Client: Which surface of the target does the binder cover?

Consultant: The target is a type I restriction modification DNA specificity domain from Pseudomonadota. The binder, a 78-residue minibinder, lies across its N-terminal stretch, short helices nearby, and a later loop and helix. None of these binders has been made or assayed; structures and outcomes alike are predictions.

Client: Here is the target sequence: MNKLDISGWKEFVIGKLFEIKRPDSRSIKQYEDGSVPFVSSGNFNNGIDKFVTPFSDECLDRGNCITISPVDGSCFYQPTDFLGRGGGGSSIILLYNDNLNEKNGMFISTILRKH

And here is the starting binder: EEWPLGPPPPGADQEVLEFLRKLMAEYAKKHGVKFPKRKYKSQEEYARYLFEQLGRLFEGMPDEDVEDFRREFEEKLQ

A model of the two together, with the target as the first chain:
């Protein structure tokens, strides 16, 4: 069975299929413990570093989102609202599409992760 | 061209889109899922329609079969 080259597909998925956004959160150490997931560049626990209390002037990043770590390409589907790690070159990448749901998001995340 | 699932337009992603289309058609037939007719002009439009319908297909399938679909697609990739 011939293998498929997906290098062009990965670029297409990230750049053309999805709306790309960047989070605006502060450094994780500025946050007190709370109930909102803080999603960072980690490659385990669905990308969640810890749960925090947002600042009163802060909007959450919208759930139903795929998060991508620029560090190692780890990506996860986030079903609920969260705070994504912002701040320069190590900020995570947020992918949105109106047709995204848990199942097709898990599929796309698997493809993006493996190749 | 027209849905249901005509061939993808020529381009860099044609083989991947073609395999995904065929796999979706196979599972849709097995599970009685029907796709609406749509027109498309570009690989981008085609892929957007496939992604939309992939979500609907998976919602119409047991989780075990969604896992089978994912494994089958992954085994084809480099």
């Amino acid at each position: 069975m011939n293998k498929l080259d997906i290098s062009g597909w990965k670029e297409f998925v990230i750049g053309k299929l999805f709306e790309i956004k960047r989070p605006d959160s502060r450094s994780i150490k500025q946050y007190e413990d709370g109930s909102v997931p803080f999603v960072s560049s980690g490659n385990f626990n669905n990308g969640i570093d810890k749960f925090v209390t947002p600042f009163s002037d802060e909007c959450l990043d919208r759930g139903n989102c795929i998060t991508i770590s620029p560090v190692d390409g780890s990506c996860f589907y986030q079903p609920t609202d969260f705070l994504g790690r912002g701040g320069g070159g190590s900020s995570i990448i947020l992918l949105y599409n109106d047709n995204l749901n848990e199942k097709n998001g898990m599929f796309i995340s698997t493809i993006l992760r493996k190749h | 061209e027209e849905w249901p699932l005509g061939p993808p337009p020529p381009g860099a992603d044609q083989e991947v889109l073609e395999f995904l289309r065929k796999l979706m058609a196979e599972y849709a037939k097995k599970h009685g899922v029907k796709f609406p007719k749509r027109k498309y002009k570009s690989q981008e439009e085609y892929a957007r329609y496939l992604f939309e319908q992939l979500g609907r297909l998976f919602e119409g399938m047991p989780d075990e079969d969604v896992e089978d679909f994912r494994r089958e697609f992954e085994e084809k990739l480099q």

How does it sit?

Consultant: Binder helix 1 lies by target L4 and W9. Helix 2 runs from target F12 to F107, and helix 3 continues along F107 and I111 toward the target's N-terminus. Substitutions are always in the binder, and each variant is compared with the parent sequence, the best design so far.

Client: What happens with L54R and V66F?

Consultant: The calculation strongly disfavors them. In the parent, binder L54 rests against target F107 and binder V66 only grazes target K103; the variant has no reliable pose. A charge beside that aromatic ring may be costly, though the bulkier F66 could also contribute.

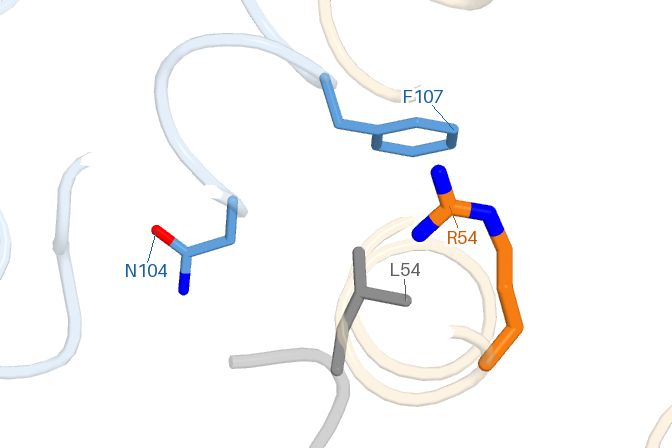
L54R overlaid on the parent's pose near target N104 and F107, with the old side chain gray, the new one orange and target residues blue. In every panel, a dashed line is a polar contact in that particular model; only those that persist from model to model count as bonds in the text.

Client: What about F19Y and K76R?

Consultant: This pair is strongly favored and becomes the parent sequence. Binder Y19 meets target L4 as phenylalanine did, and R76 keeps lysine's hydrogen bonds to the backbone of target N2 and L4. Binder E74 gains a hydrogen bond to target H115. These modest changes do not explain so large a gain, and neither substitution can be credited alone.

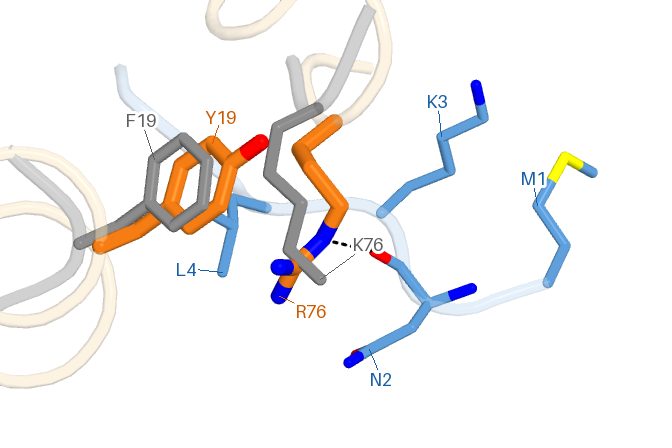
K76R and F19Y beside target M1, N2, K3 and L4.

Client: And F58L, E59F and F73R?

Consultant: They are heavily disfavored, with no dependable pose. Binder F58 and F73 both cover target F107 in the parent, F73 also reaching target W9 and I111, while binder E59 is peripheral. Arginine at 73 plausibly suits that nonpolar patch poorly, but its effect is not isolated.

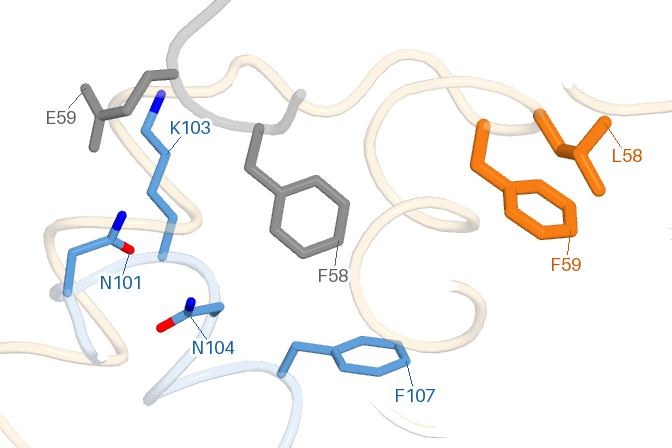
F58L and E59F overlaid on the parent's pose near target N101, K103, N104 and F107.

Client: How do V16D, L54Q and E74A fare?

Consultant: The calculation disfavors them by a wide margin and cannot place the binder confidently. Binder V16, against target I6 and W9, and L54, against target F107, both turn polar, which probably weakens hydrophobic packing. Alanine at 74 also cannot make glutamate's hydrogen bond to target H115.

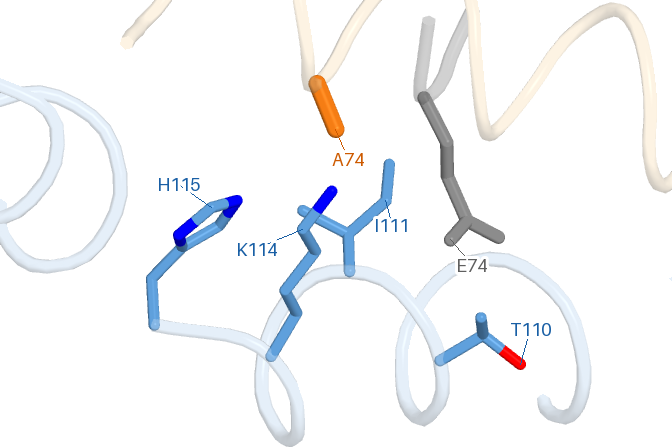
E74A near target T110, I111, K114 and H115.

Client: Suppose we make R48Q, E59A and E75D.

Consultant: That variant is disfavored. Binder Q48 keeps arginine's contact with target L17 and adds hydrogen bonds to target N97 and the backbone of K16 and L17. Positions 59 and 75 change little, but binder V16 loses target I6 and binder F73 loses target W9. The extra hydrogen bonds apparently do not compensate.

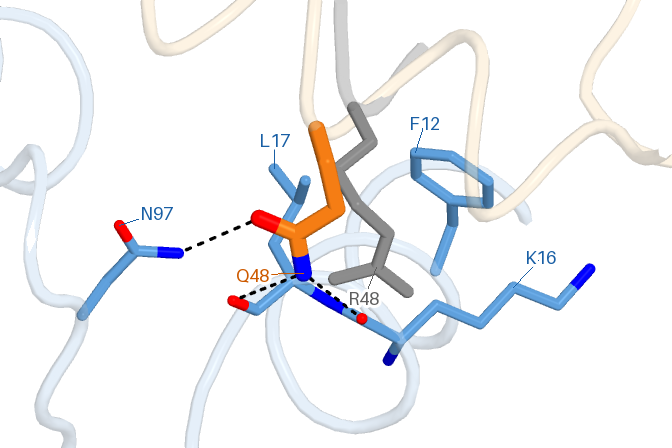
R48Q among target F12, K16, L17 and N97.

Client: What do D13P, A47V and E72A do?

Consultant: They are strongly disfavored. Binder D13 hydrogen-bonds to the backbone of target W9; proline cannot, although it touches target W9 and F12. Binder V47 still meets target F12, and position 72 stays off the interface. Binder Q78 also loses its backbone pairing with target L4, which may matter.

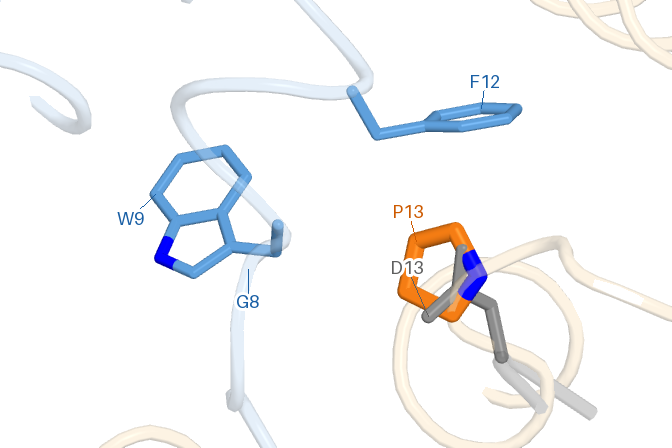
D13P beside target G8, W9 and F12.

Client: Consider E15K, R76F and L77M.

Consultant: The calculation goes heavily against them. Binder F76 still touches target L4 but lacks arginine's hydrogen bonds to the target backbone. Binder M77 keeps target I6 while losing I111 and H115, and binder K15 gives up a faint contact with target L4. The hold on the target's N-terminal stretch seems to loosen.

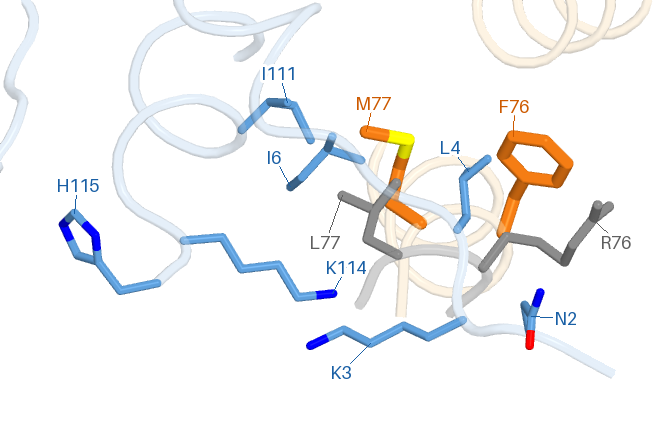
L77M and R76F near target N2, L4, I6, I111 and H115.

Client: How about D13H, L17F and E52K?

Consultant: These are favored, and the variant becomes the parent sequence. Binder L17 scarcely reached target W9, whereas F17 packs against both W9 and F12. Binder H13 also gains target F12, though without aspartate's hydrogen bond, and K52 meets target N99 as glutamate did. Aromatic packing is a plausible reason, but the three are not separated.

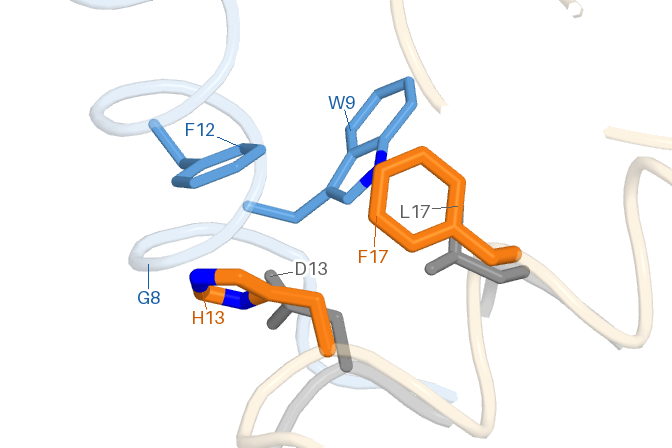
D13H and L17F beside target G8, W9 and F12.

Client: What comes of F51Q, L54I and F58I?

Consultant: They are sharply disfavored, and no convincing pose emerges. In the parent, binder F51 fills a pocket lined by target L17, F18, N97, N99, L100, N104 and I108, while binder L54 and F58 cover target F107. Glutamine probably fills that pocket poorly, and beta-branched isoleucines may unsettle helix 2.

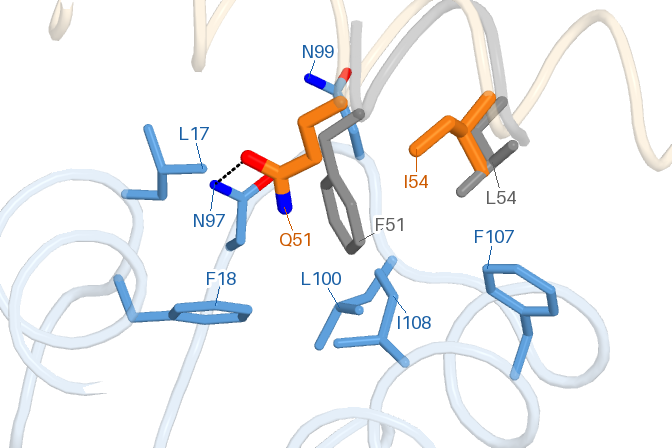
F51Q and L54I near target L17, F18, L100, F107 and I108.

Client: And R48K, F58L and L77A?

Consultant: The calculation is indifferent, so the parent sequence stays. Binder K48 still meets target L17, L58 keeps target K103 and F107 but not N104, and A77 keeps target I6 but not I111. Since leucine is tolerated at 58 here, the earlier loss with F58L more likely involves E59F or F73R.

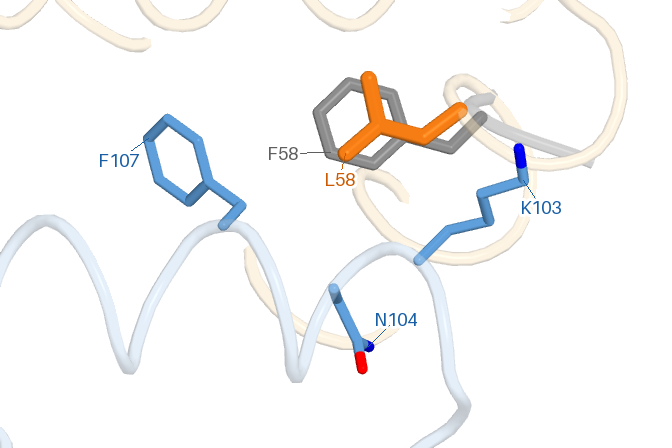
F58L beside target K103, N104 and F107.

Client: What about F17Q, L20V and F51M?

Consultant: This set is disfavored. Binder Q17 hydrogen-bonds to target W9 but loses F12, and binder V20 remains marginal. Binder M51 still enters the pocket, yet no longer reaches target L17 or N99. Both replaced rings seem to cover their sites better than these flexible side chains.

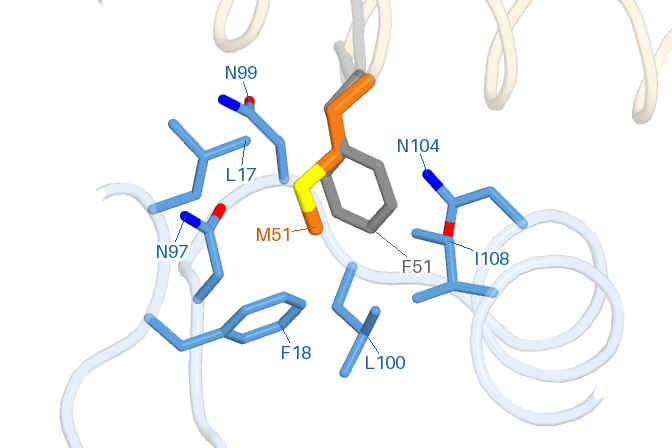
F51M among target L17, F18, N97, N99, L100, N104 and I108.

Client: Take F17L, L54M and R76K.

Consultant: Conservative as they look, they are strongly disfavored. Binder L17 loses target F12, and K76 keeps its backbone pairing with target L4 but loses M1 and the hydrogen bond to N2. Binder M54 keeps target F107 and adds N104. Two of these reverse substitutions from favored variants, but the cost cannot be apportioned.

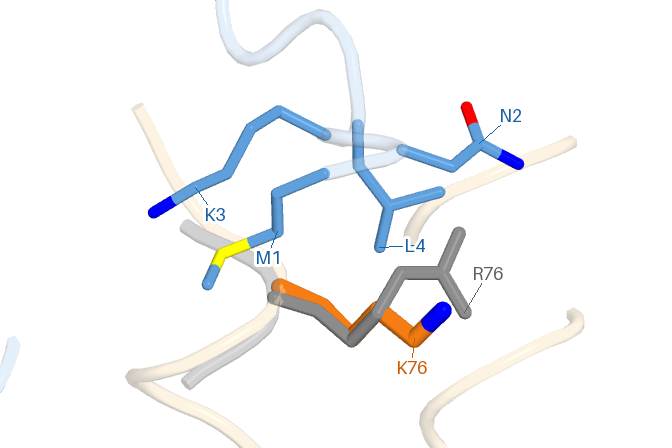
R76K beside target M1, N2, K3 and L4.

Client: How does the calculation treat F17V, L20F and L77G?

Consultant: It strongly disfavors them and finds no trustworthy pose. Valine is probably too short to span target W9 and F12 as binder F17 does. Glycine removes the side chain that meets target I6 and I111 and adds flexibility, while binder F20 adds bulk where leucine hardly reaches the target.

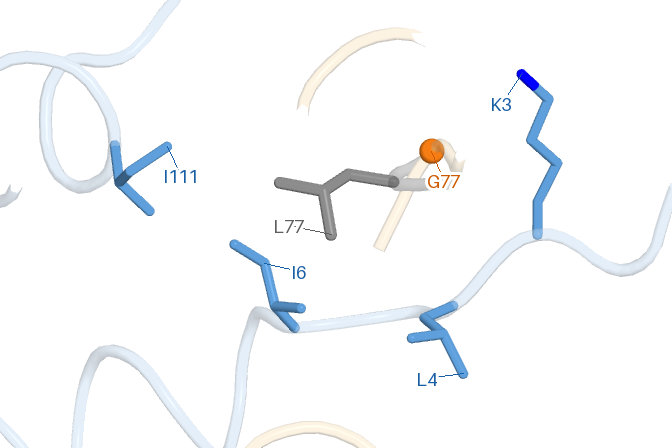
L77G overlaid on the parent's pose near target K3, L4, I6 and I111.

Client: And L20N, M61L and R76F?

Consultant: These too are heavily disfavored, leaving the pose uncertain. In the parent, binder R76 holds target M1, N2 and L4, and the backbone of binder M61 bonds to target K103. Phenylalanine at 76 is again a suspect, though asparagine at 20 could disturb the binder's own packing.

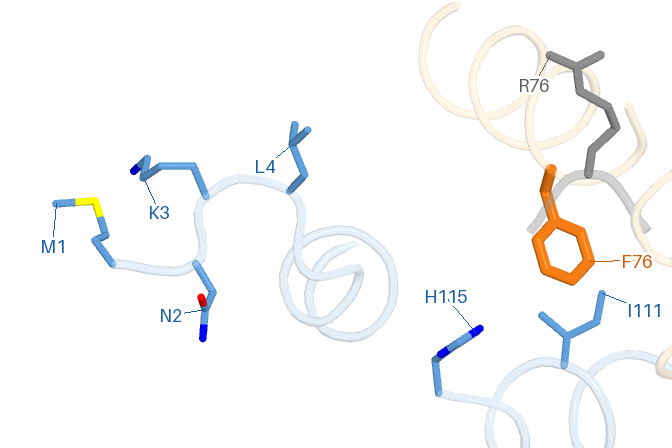
R76F near target M1, N2, K3, L4, I111 and H115.

Client: What happens with A47G and L54Q?

Consultant: The pair is strongly disfavored, and the binder shifts position. Binder Q54 leaves target F107 and only brushes target F76, while G47 loses alanine's light contacts with target F12 and L17. Leucine at 54 may help fix the pose, although glycine can also weaken a helix.

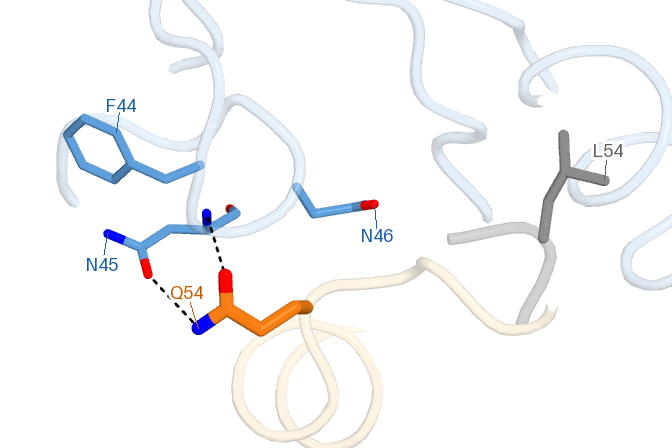
L54Q near target F44, N45 and N46, with the parent overlaid on the variant's pose.

Client: Suppose we make L20F, K52H and G55Y.

Consultant: The calculation disfavors that. Binder F20 gains target F107, and Y55 reaches target N99, N104 and I108, where glycine made little contact. However, binder H52 nearly loses target N99, and binder F51 loses target F18, N97 and N99. The tyrosine may be crowding F51 out of its pocket.

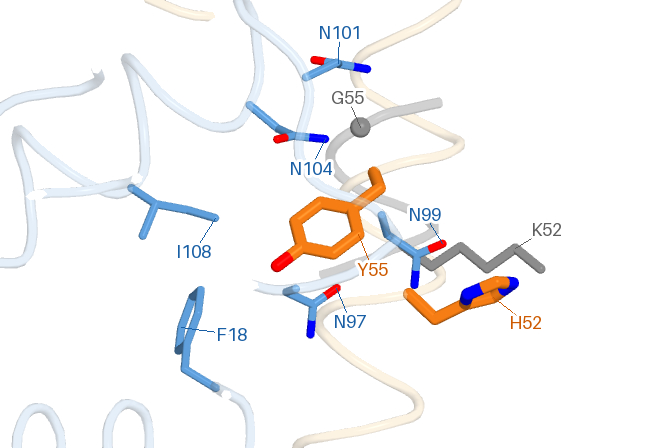
G55Y and K52H near target F18, N97, N99, N101, N104 and I108.

Client: What about E44D, E59L and Q78L?

Consultant: They are neither favored nor disfavored, and are not carried forward. Binder D44 gains a salt bridge with target K16, while L59 trades a hydrogen bond to target N101 for simple contact. Binder L78 keeps the pairing with target L4 and adds a hydrogen bond to target H115. Both use its backbone, which may explain the tolerance.

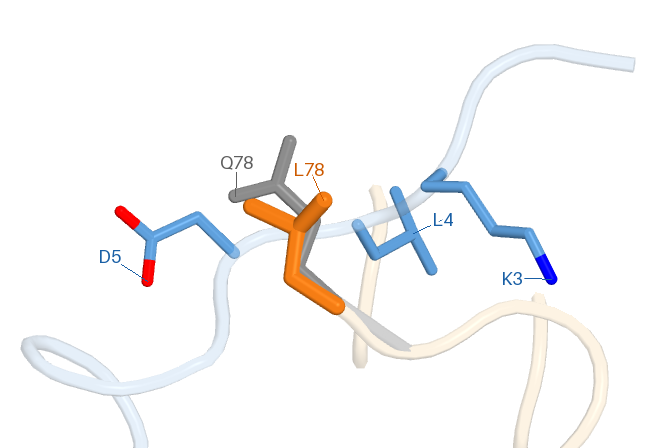
Q78L beside target K3, L4 and D5.

Client: And A47G with L77A?

Consultant: The calculation rates this about level with the parent sequence, which stays. Binder G47 still grazes target L17, and A77 again keeps target I6 while losing I111. With A47G tolerated here, L54Q is the likelier cause of the earlier shifted pose.

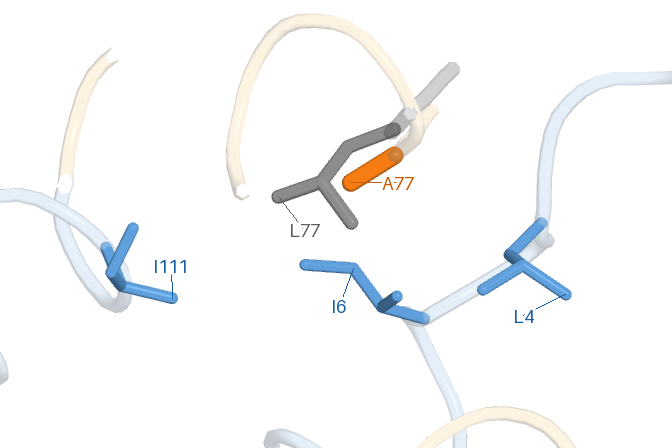
L77A beside target L4, I6 and I111.

Client: Which design is best overall?

Consultant: The one carrying F19Y, K76R, D13H, L17F and E52K. It is strongly favored over the start, with a confidently predicted interface.

Its sequence is: EEWPLGPPPPGAHQEVFEYLRKLMAEYAKKHGVKFPKRKYKSQEEYARYLFKQLGRLFEGMPDEDVEDFRREFEERLQ

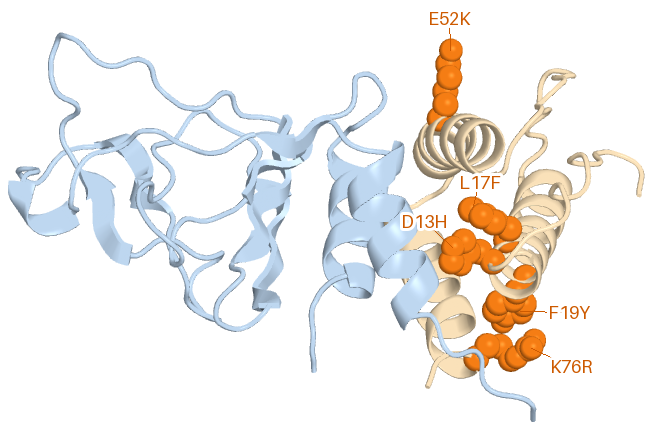
The final complex, with the target pale blue, the binder pale orange and side chains that differ from the start as orange spheres.

Client: So what does this target want from a binder?

Consultant: The predictions favor nonpolar cover at three sites. Binder F51 fills the pocket around target F18, L100 and I108. Binder L54, F58 and F73 cover target F107; leucine can serve at 58, but every variant replacing L54 is strongly disfavored. Binder H13, V16 and F17 gather around target W9, with the rings also reaching F12.

They also favor backbone pairing between the binder's C-terminus and target L4, with arginine at binder 76. Binder positions 44, 47, 59, 77 and 78 accept some substitutions without gain.

They argue against polar or charged residues at the nonpolar sites, smaller side chains at binder 17 or 51, phenylalanine at 76 and probably bulk at 55. Because the substitutions come in groups, each of these preferences is an inference.